# Nanobody variants at the surface of a CheW-like domain

## The starting interface

The starting design is a 121-residue nanobody that sits on a mostly loop-built surface of a CheW-like domain-containing protein from a Gammaproteobacteria bacterium. All structures here are generated by a model, and effects on binding are predicted from them, not measured.

Target: MSDDQIKCIVLKVNDDALLMPNASVAEIVPIKNIINVANKPVWMLGYLDWRGNSVPLISFEAMGGVRMPSLATGTVKAAVLFSIGEDKNIPYVSILMQGAPSIVSVREEDIMASEVVNNHPAIEEKIEIDGTAYSIVNIERLEELVKEVLTH

Starting design: QVQLVETGGGLVQPGGSLRLSCAASGFIENILYMGWARQVPGKGLEWVSYININGDAEYQDSVKGRFTISRDNAKSTVYLQMNSLKPEDTAVYYCATLYIDYETRELKGSWGQGTQVTVSS

The predicted pose of the binder on its target:
Amino acid sequence: MSDDQIKCIVLKVNDDALLMPNASVAEIVPIKNIINVANKPVWMLGYLDWRGNSVPLISFEAMGGVRMPSLATGTVKAAVLFSIGEDKNIPYVSILMQGAPSIVSVREEDIMASEVVNNHPAIEEKIEIDGTAYSIVNIERLEELVKEVLTH
Amino acid sequence: QVQLVETGGGLVQPGGSLRLSCAASGFIENILYMGWARQVPGKGLEWVSYININGDAEYQDSVKGRFTISRDNAKSTVYLQMNSLKPEDTAVYYCATLYIDYETRELKGSWGQGTQVTVSS
Repeated sequence: MSDDQIKCIVLKVNDDALLMPNASVAEIVPIKNIINVANKPVWMLGYLDWRGNSVPLISFEAMGGVRMPSLATGTVKAAVLFSIGEDKNIPYVSILMQGAPSIVSVREEDIMASEVVNNHPAIEEKIEIDGTAYSIVNIERLEELVKEVLTH
Repeated sequence: QVQLVETGGGLVQPGGSLRLSCAASGFIENILYMGWARQVPGKGLEWVSYININGDAEYQDSVKGRFTISRDNAKSTVYLQMNSLKPEDTAVYYCATLYIDYETRELKGSWGQGTQVTVSS
């Protein structure tokens, strides 16, 4: 009997809905007091201060090509993610998001492959669940890309 | 809330040039990003170009070498210089921004109402 469900969080970004395990998100916060950085890719927005940590803030969409970072009229939030890698120097990364997050329970048998071409380096797979499109985030790859920028 | 006003659209012949402007008004402490998206009638919205606070810019491949984005931080204004215009550049061009609100010091987003660019003989 395969009735296992994984609780996933959905993070809305510009023209995409990002799917990841709910346990990957430490907190969703309003973005305040961004410290800008020079000589970094445009998707590296800067750092936010979160619970005494200097957390990289990124535009997920902009890592995948020419896309404006997430926009909504009103306050824009960040999802702070736990690091899953071995490098303790970057314990968290954060993603600019829009709107409110949602929780979905996902069963493997409900996942359908999407016809949408995946050209984003940190998307594991584009899928559909009950006709709704999602992008499964490769958090390890996302973390690697951020670390490469910060160490050079 | 911040208001964005686009200007500079119009009718131009193929090979011509236009300069779009987008001015942000309101209590803005800082603009993180400004950029342009366009919508061809009957098609979806596509990003054209954006520029961050440091002046780093990105361009859609189809406009690289023809369009140049720039910003004037003192005026909270972004410009899109469009050269060598083609009929396929015909669209409504929208300005968008991510900015730090002066009062709340929170990051917020805003869109303009759009300006029509028509490239036709």

Numbering is sequential along each chain, not by antibody convention. The binder's third recognition loop, CDR3, forms backbone hydrogen bonds with target Ile31, Gly74 and Val76. CDR1 and CDR2 gather around target Val42, while framework Trp47 rests on target Arg67, Met68 and Leu71. Each mutant is built from and compared with the working design, the best binder so far.

## The central patch and the end of CDR3

In p.Tyr33Met + p.Leu98Thr + p.Ile100Trp, the original Tyr33 hydrogen-bonds to the target Val42 backbone and contacts Val42, Leu45 and Pro69. Leu98 lies against target Pro69 and Leu71, and Ile100 grazes target Ile34. Predicted affinity decreases sharply. No reliable pose emerges, and the loss cannot be assigned to one change.

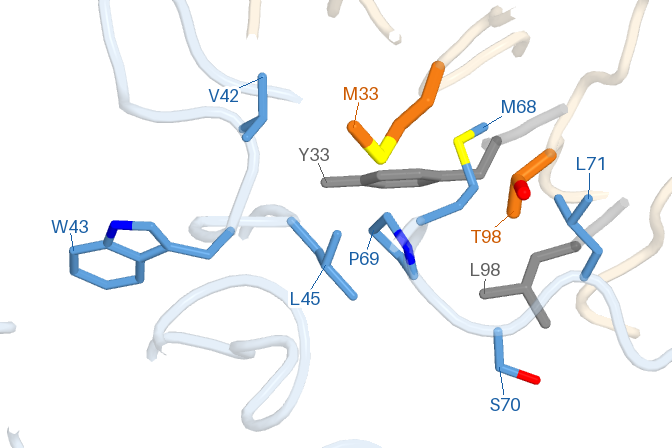
Changes p.Tyr33Met + p.Leu98Thr near target Val42, Pro69 and Leu71, with old side chains gray, new ones orange and target residues blue. These views use one predicted model apiece and draw its polar contacts as dashes; only those that persist from model to model count as bonds in the text.

The change p.Gly109Tyr replaces a glycine whose backbone bonds to that of target Gly74. It is expected to hurt. The binder's placement becomes uncertain, possibly because a large ring cannot fit where the backbones meet.

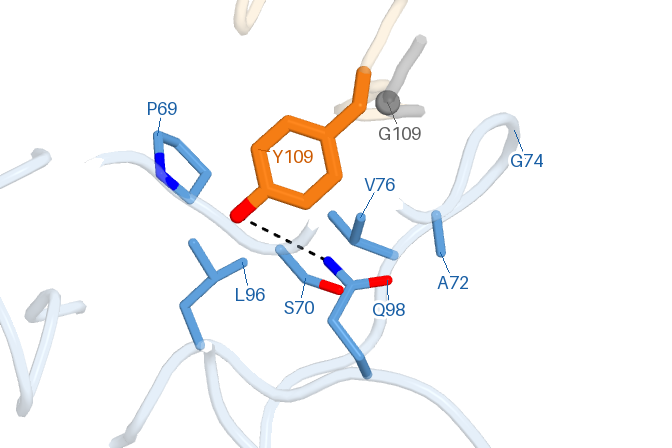
Change p.Gly109Tyr near target Ala72, Gly74 and Val76.

The mutant p.Tyr33Leu + p.Ala96Asp + p.Leu98Ala alters both residues covering target Pro69, plus an alanine that brushes target Met68 and Leu71. It is predicted to bind worse. With no dependable pose, lost packing and a charge near nonpolar residues are only candidate causes.

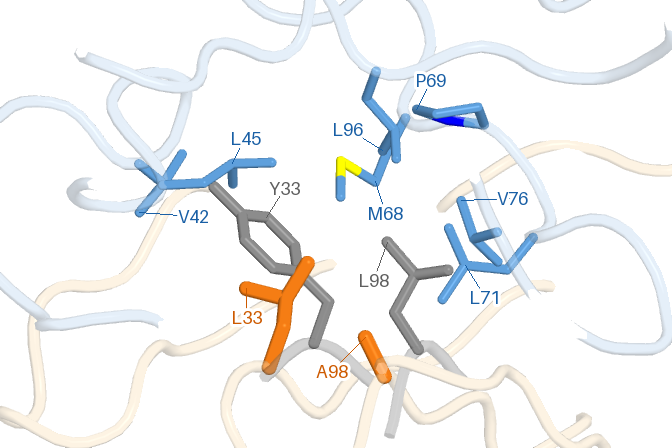
Changes p.Tyr33Leu + p.Leu98Ala near target Val42, Pro69 and Leu71.

Alone, p.Tyr33Ser removes the ring lying against target Val42, Leu45 and Pro69. This is predicted to be damaging. The new geometry is unresolved, but serine is probably too short to reproduce tyrosine's packing and hydrogen bond.

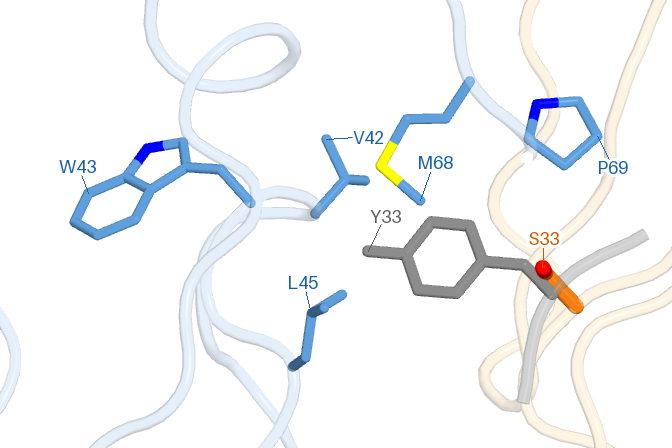
Change p.Tyr33Ser near target Val42, Leu45 and Pro69.

## CDR2 and the base of CDR3

In p.Asn54Trp + p.Lys108Asn + p.Gly109Asn, the original Asn54 bonds to the target Val37 backbone, and the other two residues meet target Gly74. The mutant is predicted to bind far worse. It has no trustworthy pose, and either loop could be responsible.

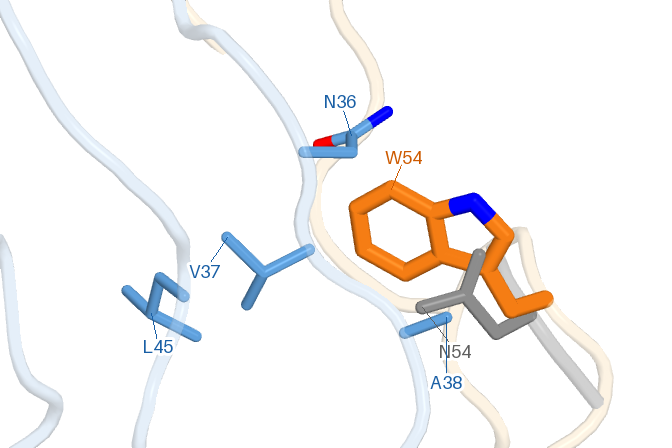
Change p.Asn54Trp, laid onto the earlier design's pose, near target Asn36 and Val37.

The pair p.Ile53Val + p.Glu58Gln alters residues touching target Asn36 and Val42, respectively. It is predicted to be tolerated, without gain, and is not kept. Val53 only skims Asn36, while Gln58 also reaches target Val66, so small gains and losses may cancel.

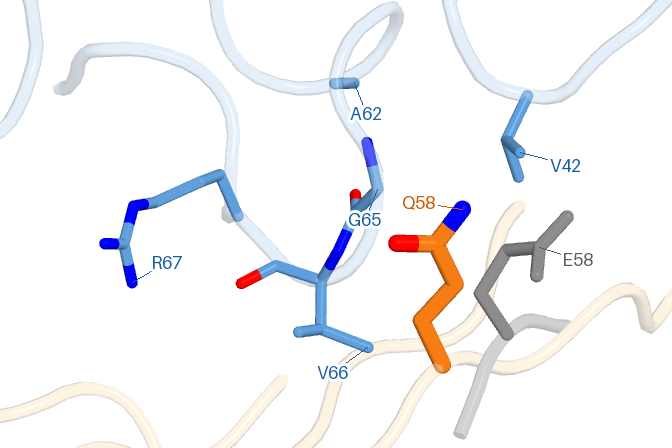
Change p.Glu58Gln near target Val42 and Val66.

With p.Ala96Thr + p.Leu98Gln, polar residues replace the alanine near target Met68 and the leucine on target Pro69 and Leu71. Predicted affinity decreases. Thr96 makes no steady contact, and Gln98 bonds to the target Ser70 backbone, which apparently does not repay the packing lost here and elsewhere.

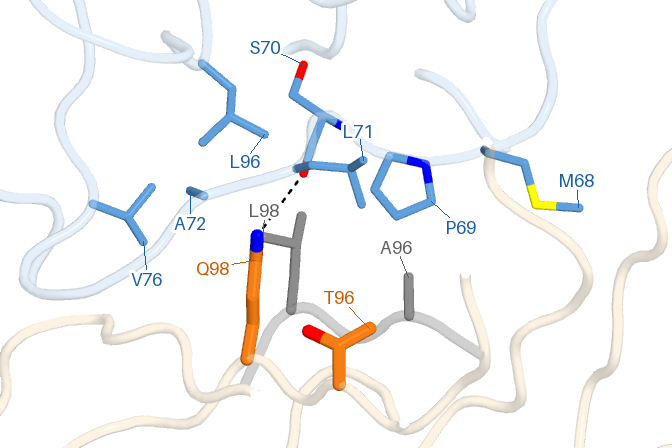
Changes p.Ala96Thr + p.Leu98Gln near target Pro69, Ser70 and Leu71.

## CDR3 and the neighbouring loops

In p.Leu32Tyr + p.Lys108Gln, the outgoing leucine touches target Ile34 and the lysine touches target Gly74. The mutant is predicted to bind better and becomes the working design. Tyr32 retains the Ile34 contact, while Gln108 adds hydrogen bonds to the backbone and side chain of target Thr75, which binder Glu106 releases. These bonds may contribute, although neither change is tested alone.

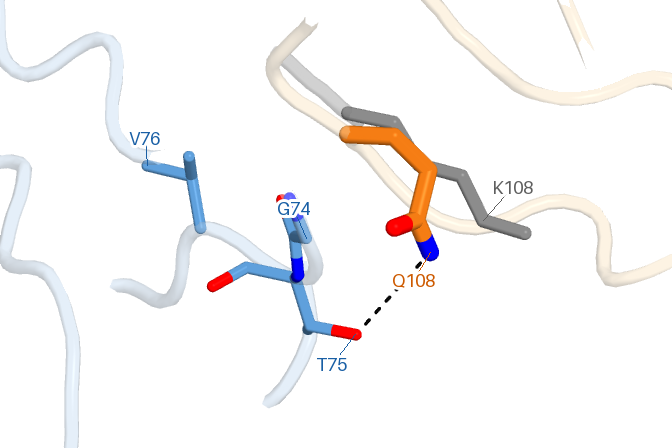
Change p.Lys108Gln near target Gly74, Thr75 and Val76.

The change p.Leu107Tyr affects a residue that nestles against target Ile31 and Val76 and bonds to both backbones. It is expected to hurt badly. No clear pose results, suggesting that this nonpolar site accommodates an aromatic ring poorly.

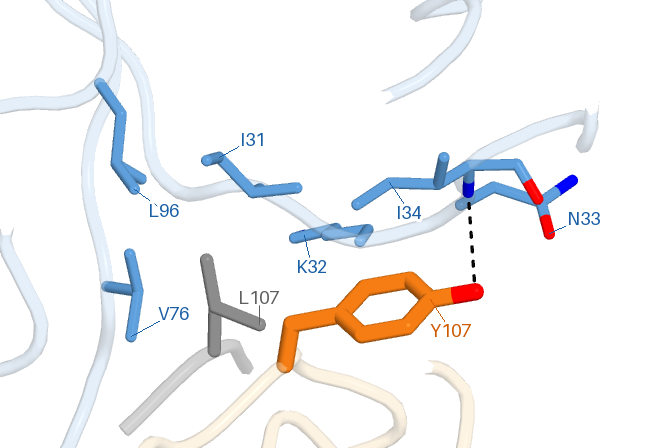
Change p.Leu107Tyr near target Ile31, Ile34 and Val76.

Next, p.Tyr50Arg + p.Thr97Ser + p.Arg105Leu replaces a ring contacting target Val42, Arg67 and Pro69. Thr97 only grazes target Leu71, as Arg105 does target Ile31 and Lys32. Predicted affinity decreases steeply, and the pose is uncertain. Placing arginine beside target Arg67 is a plausible but unisolated cause.

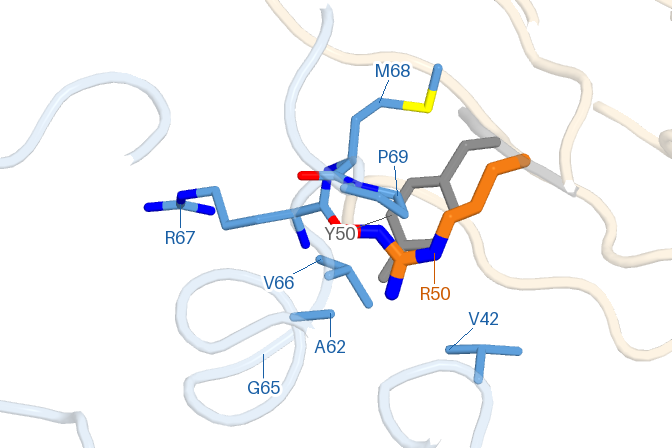
Change p.Tyr50Arg near target Val42, Arg67 and Pro69.

The change p.Gly109Ala adds a methyl group where the binder's backbone bonds to target Gly74. Predicted affinity increases, and alanine is carried forward. The bond persists and no contact is gained, so contacts do not explain the result. Alanine may stiffen the loop while fitting where tyrosine cannot.

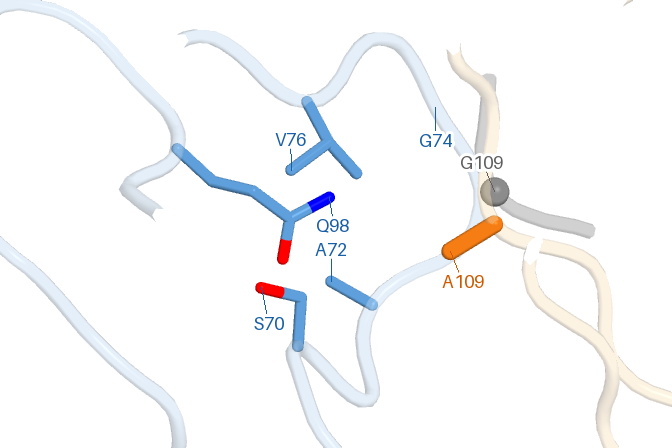
Change p.Gly109Ala near target Ala72, Gly74 and Val76.

## CDR2 and the interface rim

In p.Asn54Asp, the original amide hydrogen-bonds to target Asn36 and the Val37 backbone. Predicted affinity is essentially unchanged, and the working design stands. Asp54 keeps the Asn36 bond and trades the other for a salt bridge with target Lys40, apparently an even exchange.

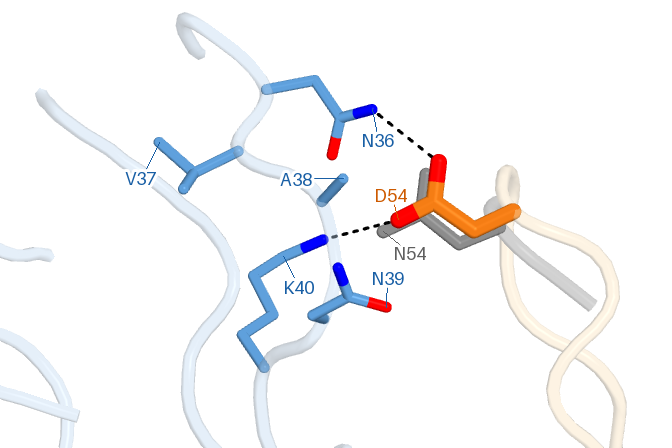
Change p.Asn54Asp near target Asn36, Val37 and Lys40.

The change p.Ile100Met lengthens a side chain resting on target Lys32. It is predicted to be neutral and is set aside. Methionine also reaches target Ile31 and Asn33, but binder Tyr32 loses a bond to the target Ile34 backbone, perhaps offsetting this.

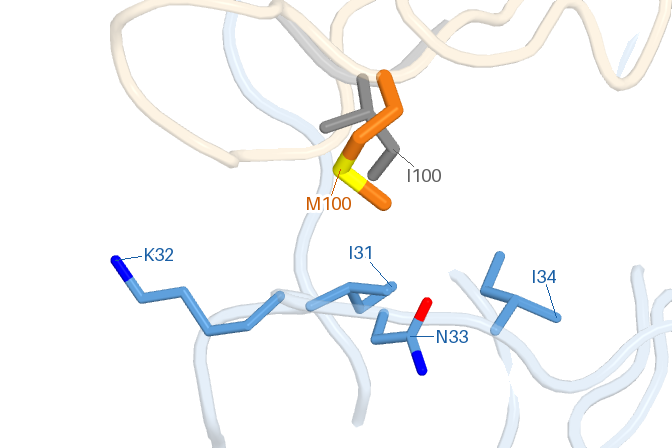
Change p.Ile100Met near target Ile31, Lys32 and Asn33.

In p.Glu58Asp + p.Tyr59Thr, the glutamate lightly touches target Val42 and Val66, and the tyrosine has no steady partner. The pair is predicted to be tolerated but is not adopted. Asp58 merely brushes target Arg67 and Thr59 remains unengaged, consistent with peripheral roles.

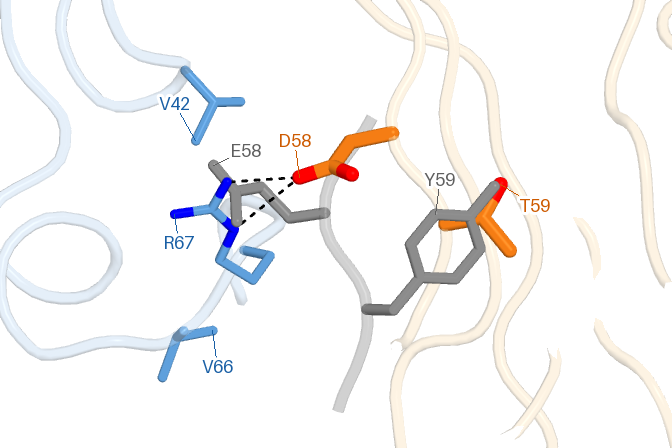
Changes p.Glu58Asp + p.Tyr59Thr near target Val42, Val66 and Arg67.

The mutant p.Gly35Arg + p.Asn52Ser + p.Glu58Lys alters that same glutamate, a glycine just reaching target Met68, and an asparagine without stable contact. It is predicted to be severely damaging. No pose is dependable, but Arg35 may crowd the interface, and the added positive charge may repel target Arg67.

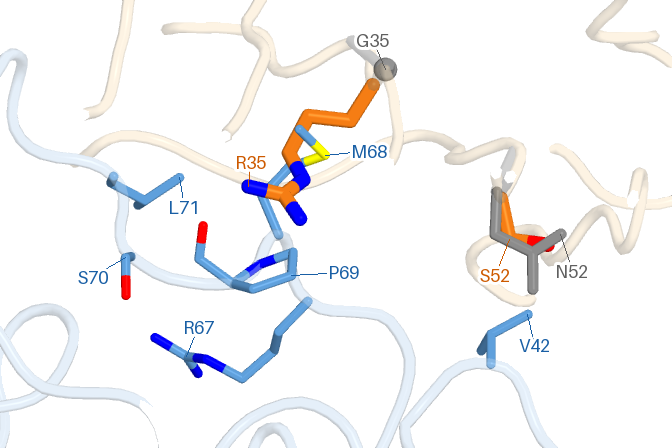
Changes p.Gly35Arg + p.Asn52Ser, laid onto the earlier design's pose, near target Val42, Arg67 and Met68.

## The target segment from Ile31 to Lys40

The change p.Leu107Phe replaces the leucine lying among target Ile31, Ile34 and Val76. This mutant is predicted to bind much worse. Phenylalanine touches all three but loses the backbone bond to Ile31. As with tyrosine, ring bulk probably disturbs the loop's fit.

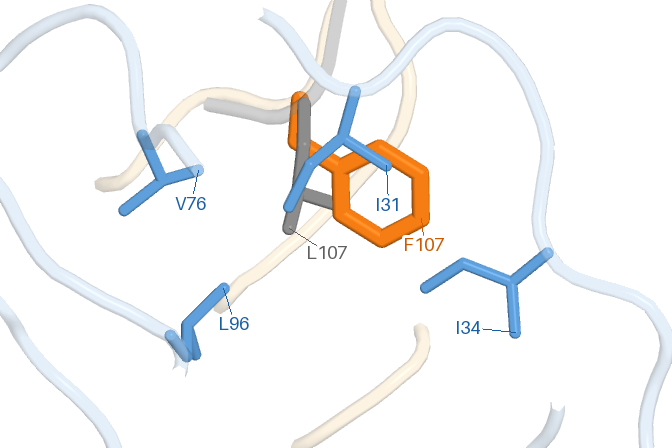
Change p.Leu107Phe near target Ile31, Ile34 and Val76.

In p.Asp56Ser + p.Ile100Val + p.Leu107Phe, the same leucine changes along with an unengaged aspartate and the isoleucine on target Lys32. Predicted affinity decreases greatly, leaving no reliable pose. Phe107 could account for this, given its effect alone.

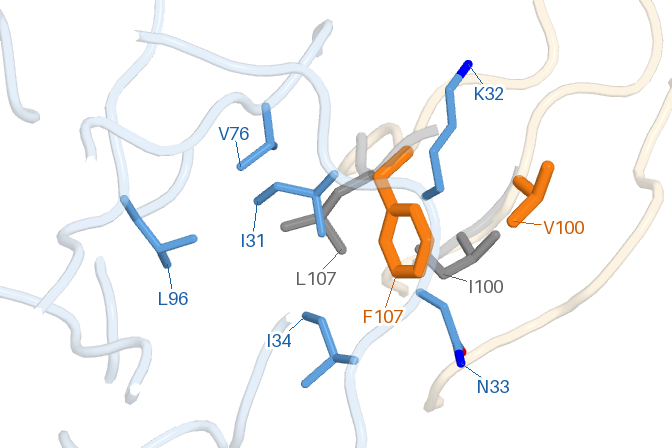
Changes p.Ile100Val + p.Leu107Phe near target Ile31, Lys32 and Val76.

The mutant p.Asn54Asp + p.Ile100Met + p.Asp101Asn alters the asparagine bonded to target Asn36 and Val37, the isoleucine on target Lys32, and an aspartate without steady contact. The combination is expected to help and is kept. Asp54 forms the salt bridge with target Lys40, Met100 touches target Ile31 and Lys32, and binder Arg105 and Glu106 gain hydrogen bonds to the target. Asn101 remains unengaged. Since the first two changes are individually neutral, the gain may reflect their combination or an indirect effect of Asn101.

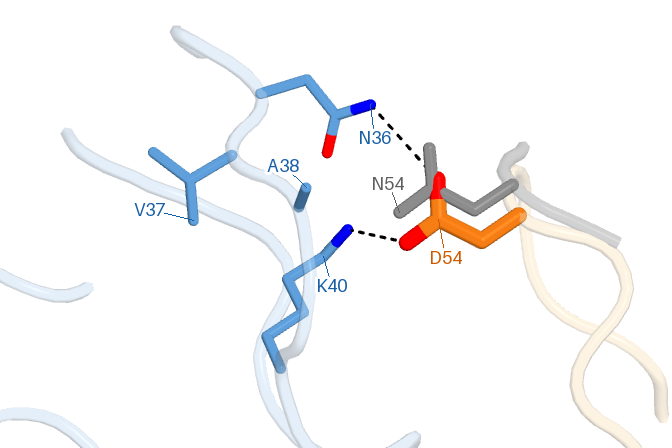
Change p.Asn54Asp near target Asn36, Val37 and Lys40.

## The resulting interface

The best design carries p.Leu32Tyr + p.Asn54Asp + p.Ile100Met + p.Asp101Asn + p.Lys108Gln + p.Gly109Ala. It is predicted to bind far better than the starting design, with a confidently modelled interface.

Final design: QVQLVETGGGLVQPGGSLRLSCAASGFIENIYYMGWARQVPGKGLEWVSYINIDGDAEYQDSVKGRFTISRDNAKSTVYLQMNSLKPEDTAVYYCATLYMNYETRELQASWGQGTQVTVSS

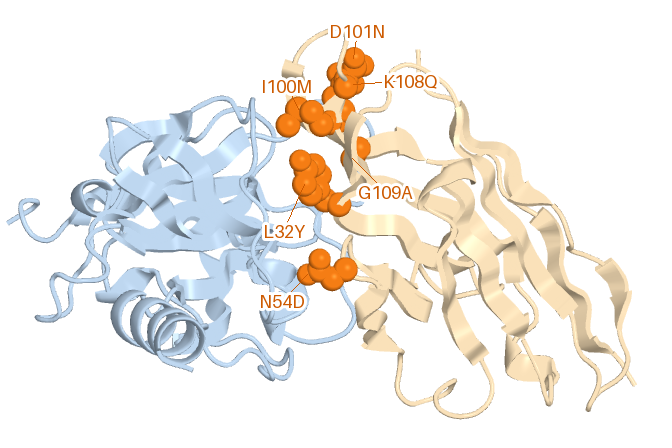
The final complex, with the target pale blue, the binder pale orange and changed side chains as orange spheres.

The predictions favor a binder whose CDR3 backbone pairs with target Ile31, Gly74 and Val76. Within that loop, they prefer leucine to aromatic residues at 107, and alanine to glycine or tyrosine at 109. Aromatic side chains suit the patch around target Val42 and Arg67 to Pro69, covered by binder Tyr33, Trp47 and Tyr50, although only Tyr33 is tested alone. Nonpolar Leu98 also appears worth keeping, on evidence from combined changes.

At the rim, the predictions favor binder Tyr32 together with Gln108, and Asp54 together with Met100 and Asn101, while positions 53, 58 and 59 accept some variation. They argue against bulky rings at 107 or 109, against stripping the central tyrosines and, less certainly, against adding positive charge near target Arg67.